# Swapping side chains on a minibinder against RlpA

The surface this minibinder covers on RlpA, a bacterial endolytic peptidoglycan transglycosylase, is made mostly of loops, with short stretches of helix and strand. Aromatic and aliphatic side chains lie among several arginines and a lysine, so the site offers both nonpolar surface and positive charge.

Target sequence: MILRLSTLMLFFVISCASWQKGNYIESGNASWYGKQFHGRQTANGDKYNMFSMTAAHKTLPFNSQVKVVRRDNGNYVIVRINDRGPFIRGRVIDLSYEAAKALGIVDIGEAAVELYLINN

The binder has 75 residues and meets this surface with four helices and the loop between helices 2 and 3.

Starting sequence: MTKEEKKELKELLKDPKNRKIYKDFKKGFKEAVKEFGPYTDKNIPPFLGKVVEKYKEPPNIELLELALAYLKEEQ

The two are predicted to dock like this:
Amino acid sequence: MILRLSTLMLFFVISCASWQKGNYIESGNASWYGKQFHGRQTANGDKYNMFSMTAAHKTLPFNSQVKVVRRDNGNYVIVRINDRGPFIRGRVIDLSYEAAKALGIVDIGEAAVELYLINN
Amino acid sequence: MTKEEKKELKELLKDPKNRKIYKDFKKGFKEAVKEFGPYTDKNIPPFLGKVVEKYKEPPNIELLELALAYLKEEQ
Repeated sequence: MILRLSTLMLFFVISCASWQKGNYIESGNASWYGKQFHGRQTANGDKYNMFSMTAAHKTLPFNSQVKVVRRDNGNYVIVRINDRGPFIRGRVIDLSYEAAKALGIVDIGEAAVELYLINN
Repeated sequence: MTKEEKKELKELLKDPKNRKIYKDFKKGFKEAVKEFGPYTDKNIPPFLGKVVEKYKEPPNIELLELALAYLKEEQ
């Protein structure tokens, strides 16, 4: 029992670190949705809520949790995928207004990012 | 859109499956333009993705990227 608890604690630490980092998906540019789309239906059937932490991705399953890391400063946000797109080469994700604000990209319009898939 | 990108789009559209996807995507694009005005990279309509979700197999993403670039120029 004592050895099993020590093994579980080590395994839990490794799993927790891997889970929080997530699995690398891709790099590219992130941008954000215009506020005029607030209330319009997204591809998964949600209504776009500009104040929710959501995003569009070309292919990830809906409700995936994605860590979006700015390459220039390491700051990040976590978003839920509820839409499809952007279908613009080099752009890998479009953020809600609130997510873009938290990442600090509203005024600059877009930024280079890395995407990580977080399980759960 | 470059000449090479237009050529790539033409090649992809030789496949009837891609022509059907393009037709549906073009329809969704035109509806979005009617509702929200001309498309810009800063005004990406979030609901073009519903067209993509009606297909059992994932659509060729390259087709959709080229289609959007072409439709932006033609609007």

All structures and binding effects here are computed rather than measured, and they may be mistaken. Every swap is made in the binder, and each design is built from and compared with the reference, meaning the best design so far.

## E35R and P45F

With E35R in helix 2 and P45F in the loop, the modelled interface is about as good as before. The binder's Glu35 forms a salt bridge with target Arg40, whereas Arg35 puts a like charge beside it. Phe45 lies against target Phe37, as the proline does. The swaps could each be harmless or could offset one another, and neither is kept.

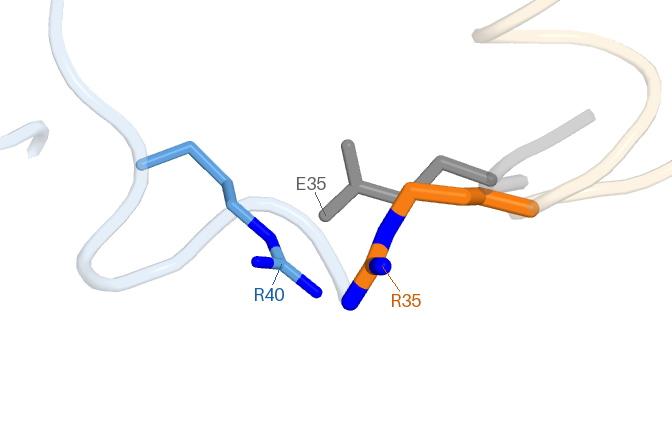
E35R beside target Arg40, with the old side chain in gray, the new one in orange and the target's residues in blue. These views use one predicted model apiece and draw its polar contacts as dashes; the discussion ignores those that don't recur across predictions.

## E65D

Shortening an acid in helix 4 with E65D gives a design predicted to bind far worse. The binder's Glu65 pairs with target Lys58 and Arg89 and rests against Phe87 and Arg89. Aspartate keeps the charge but has one less methylene, so reach may matter here. No reliable bound arrangement emerges for this design, which leaves its contacts unknown. Glu65 stays.

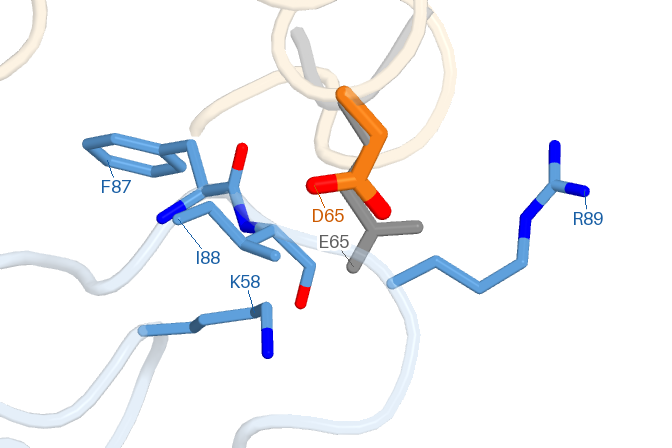
E65D with target Lys58, Phe87, Ile88 and Arg89.

## E35D

The same shortening in helix 2, E35D, leaves predicted binding essentially unchanged. Asp35 loses the salt bridge to target Arg40 and finds no lasting partner. That bridge therefore seems to contribute little, as is common for charge pairs that compete with water. The starting design remains the reference.

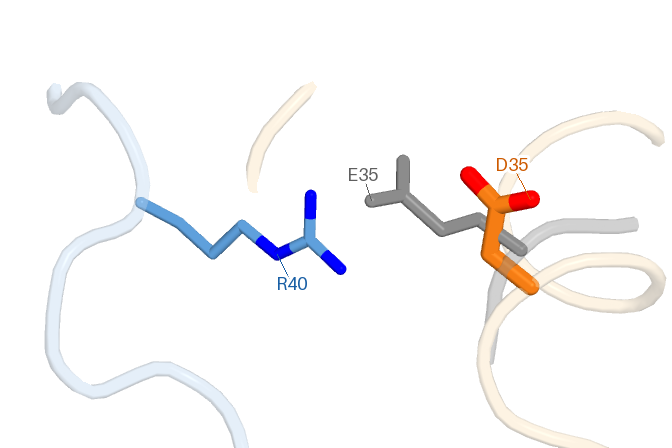
E35D next to target Arg40.

## D41A

D41A trims a loop residue, and the modelled interface holds about level. Ala41 gives up the aspartate's contact with target Ile88 but keeps the backbone hydrogen bond to target Arg91, while the binder's Lys42 now meets target Trp32. A backbone bond needs no particular side chain, which may explain the tolerance. The swap is not carried forward.

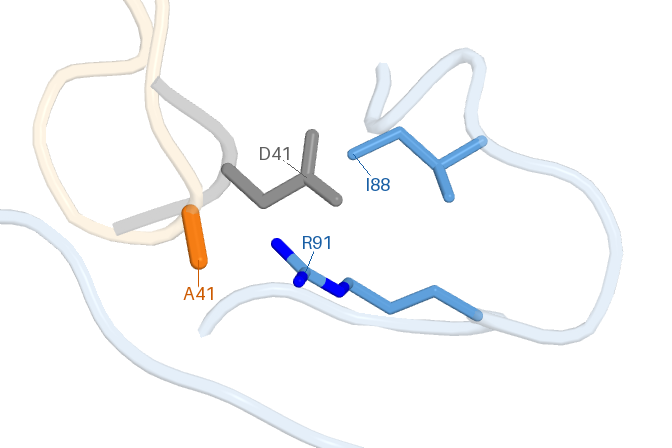
D41A with target Ile88 and Arg91.

## G49Q

When G49Q adds a side chain to helix 3, the modelled interface deteriorates. Gly49 only grazes target Ala43, Arg84 and Phe87. Gln49 presses against target Arg84, Gly85 and Phe87 and hydrogen-bonds to the Arg84 backbone. The added contacts do not account for the loss, though crowding a polar amide into a tight space might. Glycine is retained.

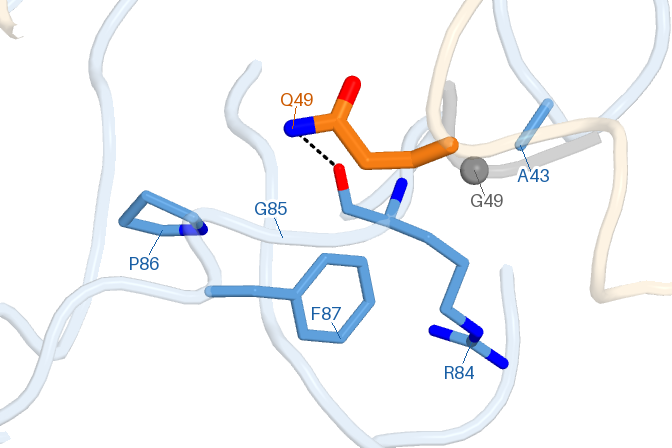
G49Q among target Ala43, Arg84, Gly85, Pro86 and Phe87.

## F47Y

F47Y adds a hydroxyl to a ring in the loop, and the design is predicted to bind better. Phe47 leans on target Arg40, while Tyr47 has no consistent target contact in this model, so the contacts do not explain the gain. A more polar ring may simply suit a partly exposed position. This design becomes the reference.

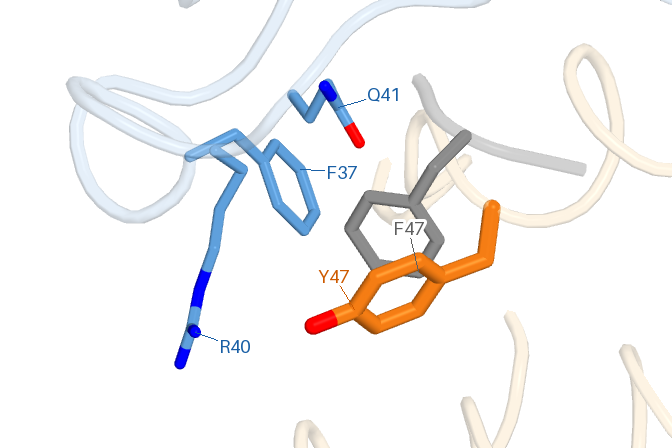
F47Y with target Phe37, Arg40 and Gln41.

## G28A and I44Y

Combining G28A in helix 2 with I44Y in the loop improves the modelled interface. Ile44 only brushes the target in the reference, whereas the larger Tyr44 settles against target Pro86 and Ile88, nonpolar partners that suit an aromatic ring. Target Phe87 gains contact with the binder's Ile61 and loses it with Leu68.

Neither Gly28 nor Ala28 engages the target, though alanine generally steadies a helix. Either swap could be responsible, and both pass into the new reference.

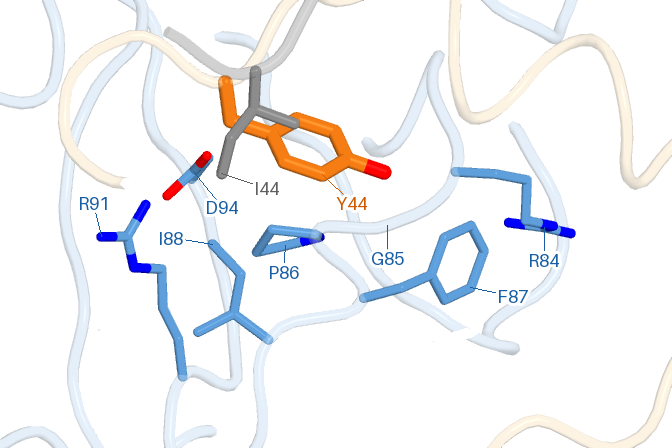
I44Y with target Arg84, Gly85, Pro86, Phe87, Ile88, Arg91 and Asp94.

## E35R

Made alone on the updated reference, E35R is predicted to bind better. The salt bridge from helix 2 to target Arg40 again gives way to neighbouring positive charges, and the binder's Lys50 loses its hydrogen bond to target Gln41. These changes offer no explanation for the gain. The earlier design with Arg35 also carried P45F and lacked the swaps adopted since, so context may matter. Arg35 joins Ala28, Tyr44 and Tyr47 in the reference.

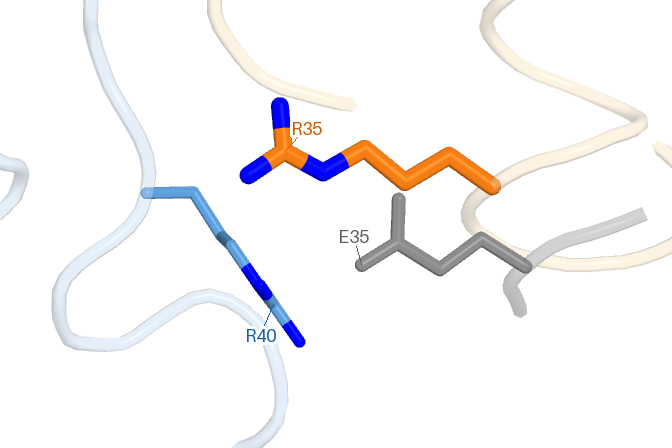
E35R near target Arg40.

## F36Y and L66D

With F36Y in helix 2 and L66D in helix 4, the modelled interface deteriorates sharply. Phe36 touches target Phe37 and Arg40, but Tyr36 keeps only Arg40. Asp66 gains a salt bridge to target Arg89, which Leu66 hardly reaches. Meanwhile, the binder's Asn43 loses its hydrogen bond to target Gln36, and Tyr44 lets go of target Pro86 and the Phe87 backbone. A disturbed loop may outweigh the new charge pair, although neither swap can be blamed alone. Both are dropped.

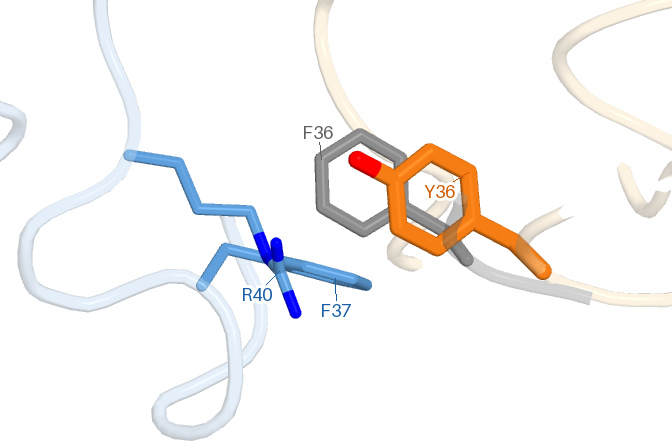
F36Y with target Phe37 and Arg40.

## I61L and L66I

I61L and L66I exchange isomers in helix 4, and the result is predicted to bind worse. Leu61 meets the same target residues as Ile61, namely Lys58, Thr59 and Phe87, and position 66 still only skims target Arg89. The contacts leave the loss unexplained, but altered branching at either position could affect fit or helix stability. The reference stands.

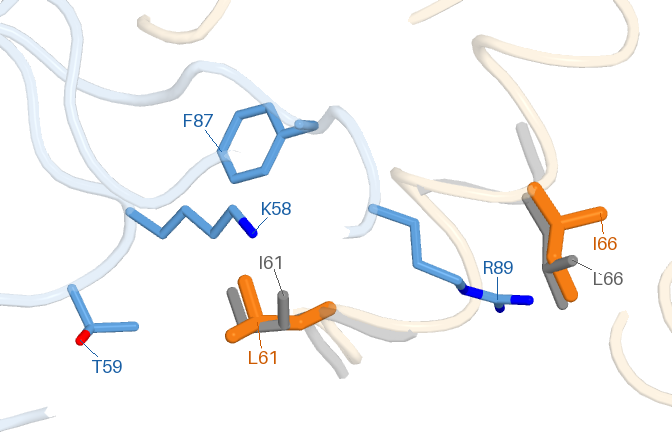
I61L and L66I with target Lys58, Thr59, Phe87 and Arg89.

## Y44Q and E53M

Pairing Y44Q in the loop with E53M in helix 3 makes predicted binding much worse. Gln44 still touches target Pro86 and Ile88 but lacks the tyrosine's hydrogen bond to the Phe87 backbone. Met53 stays against target Phe62 and reaches Ala43, yet cannot replace the glutamate's salt bridge to target Arg84. Packing survives at both positions, so either lost polar interaction could be the cause. Neither swap is adopted.

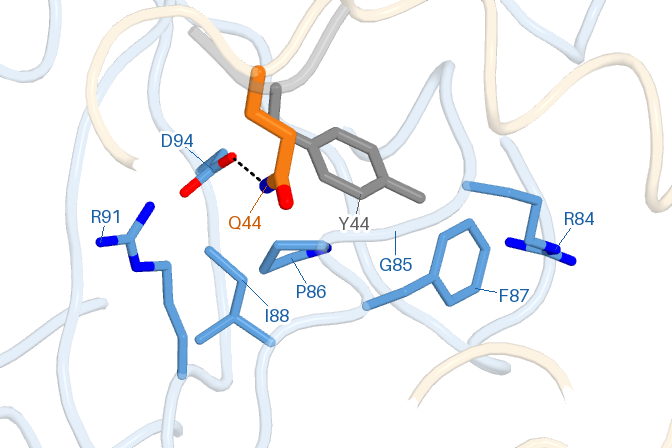
Y44Q with target Arg84 through Ile88, Arg91 and Asp94.

## I61N

I61N puts a polar residue in helix 4, and the modelled interface deteriorates greatly. Ile61 spans target Lys58, Thr59 and Phe87, while Asn61 reaches only Lys58. A small amide is probably a poor substitute for a branched hydrocarbon against a phenyl ring and a threonine. Ile61 is kept.

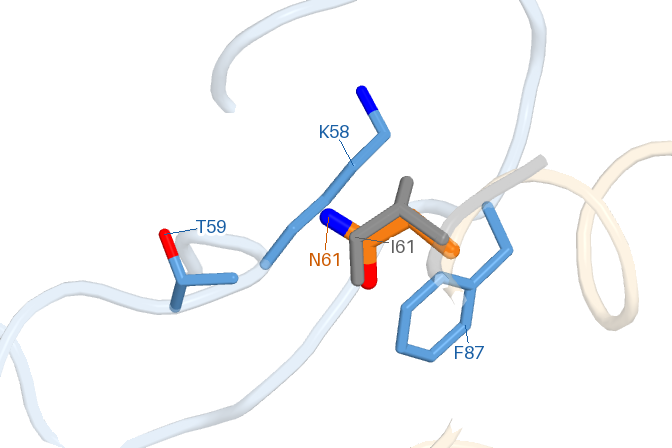
I61N with target Lys58, Thr59 and Phe87.

## Y44R

The design carrying Y44R in the loop is predicted to bind far worse. Arg44 abandons the tyrosine's contacts with target Pro86, Phe87 and Ile88. It instead forms a salt bridge with target Asp94 and a hydrogen bond to the Trp32 backbone, close to the positive charge of target Arg91. The binder's Asp41 also loses its hold on Ile88 and Arg91. The new polar contacts apparently cannot repay these costs, and the reference is unchanged.

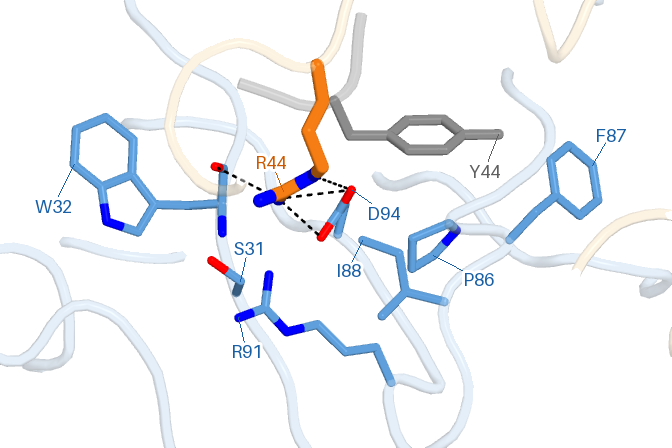
Y44R with target Ser31, Trp32, Pro86, Phe87, Ile88, Arg91 and Asp94.

## E65D on the current reference

Repeated in this background, E65D again makes the modelled interface deteriorate severely. This time the contacts can be read. Asp65 keeps the salt bridge to target Lys58, touches Phe87, Ile88 and Arg89, and hydrogen-bonds to the Ile88 backbone, but its salt bridge to Arg89 is gone. Glutamate's extra length probably lets helix 4 engage both positive charges at once, and Glu65 remains.

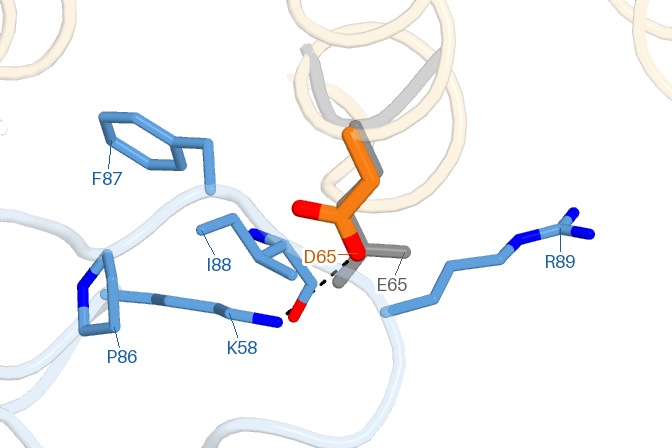
E65D with target Lys58, Pro86, Phe87, Ile88 and Arg89.

## Y44S

Y44S shrinks the loop residue, and the design is predicted to bind worse. Ser44 makes only glancing contact with target Tyr33, Phe37 and Asp94. It has a hydroxyl, but seems too short to reach the target's Phe87 backbone or to cover Pro86 and Ile88 as tyrosine does. The swap is set aside.

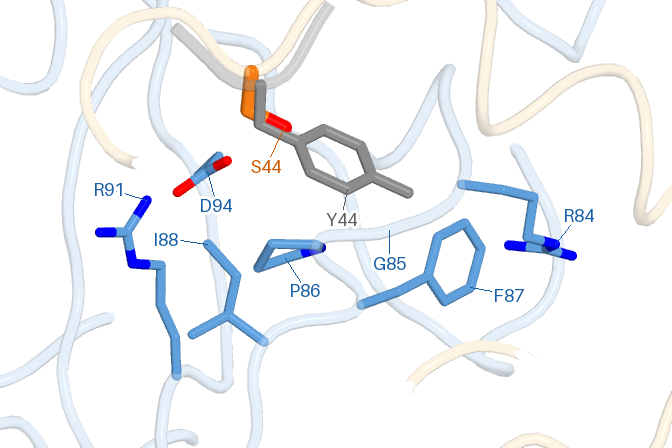
Y44S with target Arg84 through Ile88, Arg91 and Asp94.

## P45A

After P45A in the loop, the modelled interface deteriorates steeply. Pro45 sits against target Phe37, which Ala45 scarcely reaches, and the neighbouring Tyr44 loses its hydrogen bond to the target's Phe87 backbone. Proline may help shape the loop. However, the earlier design with Phe45 and Arg35 keeps the Phe37 contact and holds level, so covering that ring may matter more than rigidity. Pro45 stays.

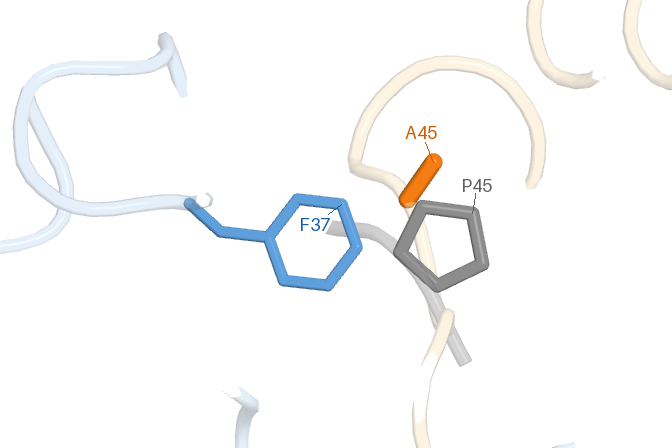
P45A beside target Phe37.

## F25N and L64A

F25N in helix 2 and L64A in helix 4 together yield a design predicted to bind much worse. Both original side chains rest on target Phe87. Ala64 still touches it, but Asn25 makes no stable target contact, and the binder's Glu5 loses its salt bridge to target Arg89. Thinning the nonpolar surface around Phe87 is a plausible cause, though the share of each swap is unknown. Both are discarded.

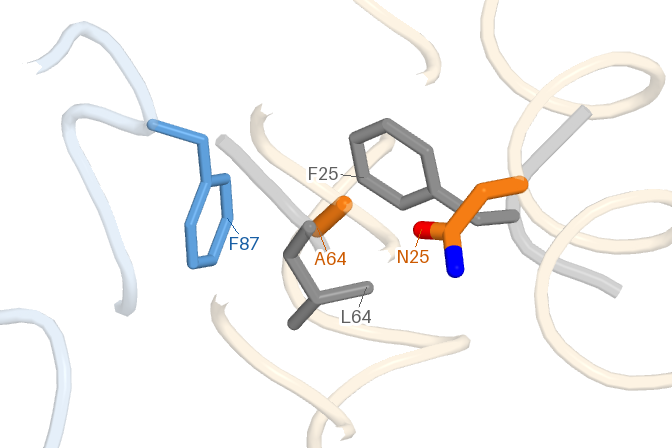
F25N and L64A around target Phe87.

## N43I

With N43I in the loop, predicted binding is far worse. Asn43 hydrogen-bonds to target Gln36, which an isoleucine side chain cannot do, and Ile43 lies against target Phe37 instead. The binder's Tyr44 also loses target Ile88 and the Phe87 backbone, and its Pro46 leaves target Tyr33. This suggests that the asparagine helps position the whole loop. It is retained.

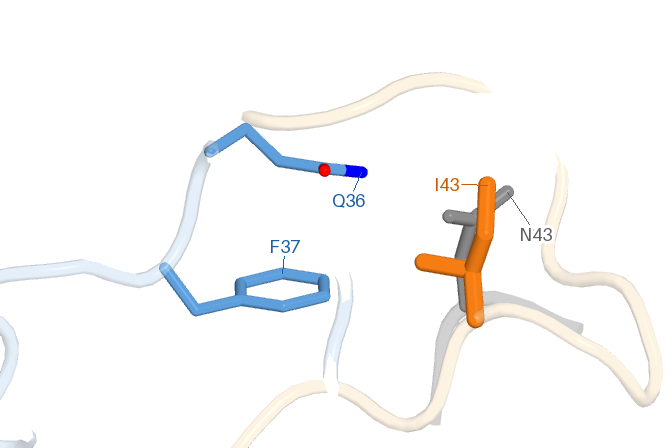
N43I with target Gln36 and Phe37.

## Y44F and L64I

Y44F in the loop comes with L64I in helix 4, and the modelled interface deteriorates by a wide margin. Without a hydroxyl, Phe44 loses the hydrogen bond to the target's Phe87 backbone and moves from Pro86 and Ile88 to Gly85 and Phe87. Ile64 touches target Phe87 just as leucine does. The missing hydroxyl is a likely contributor, but the branching change at position 64 cannot be excluded. Neither swap is kept.

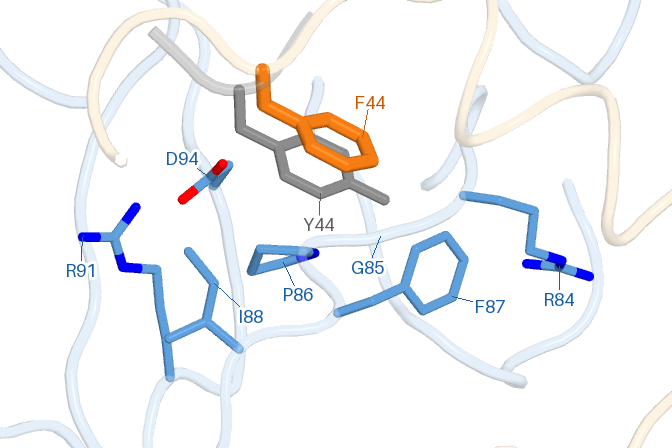
Y44F with target Arg84 through Ile88, Arg91 and Asp94.

## The final design

The best design overall carries G28A, E35R, I44Y and F47Y. It is predicted to bind far better than the starting design, and its interface is modelled with confidence. In this model, the binder's Tyr47 rests against target Gln41 and makes a backbone hydrogen bond to target Asp83.

Final sequence: MTKEEKKELKELLKDPKNRKIYKDFKKAFKEAVKRFGPYTDKNYPPYLGKVVEKYKEPPNIELLELALAYLKEEQ

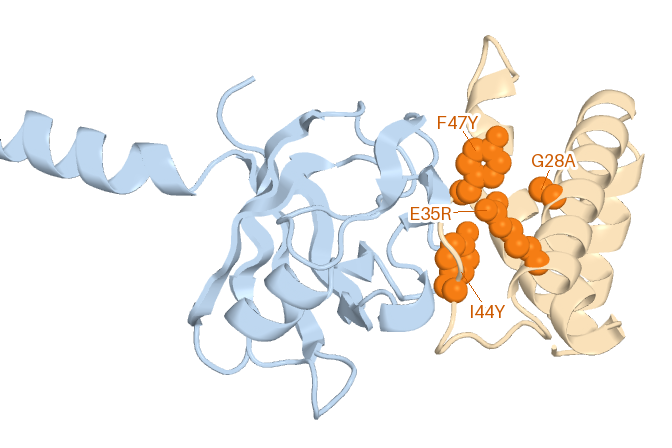
The whole final complex, with the target in pale blue, the binder in pale orange and the side chains that differ from the start as orange spheres.

## What this surface wants from a binder

The predictions favor a nonpolar enclosure around target Phe87, supplied by the binder's Phe25, Val52, Ile61, Leu64 and Leu68, with a glycine nearby at position 49. Binder acids meet the surrounding positive charges: Glu65 bridges target Lys58 and Arg89, Glu5 and Glu62 also pair with Arg89, and Glu53 pairs with target Arg84. Charge matching is not a universal guide, since arginine is favored at binder position 35, beside target Arg40.

In the binder's loop, the models prefer Asn43 for its hydrogen bond to target Gln36, and Tyr44 for its combination of a ring against target Pro86 and Ile88 with a bond to the Phe87 backbone. They also favor tyrosine at position 47, and nonpolar cover for target Phe37 from the binder's Phe36, Pro45 and Pro46.

The predictions argue against shortening Glu65, putting a small polar residue at position 61, crowding position 49 with glutamine, trimming Pro45 to alanine, or replacing Asn43 or Tyr44, even when the replacement makes new contacts of its own.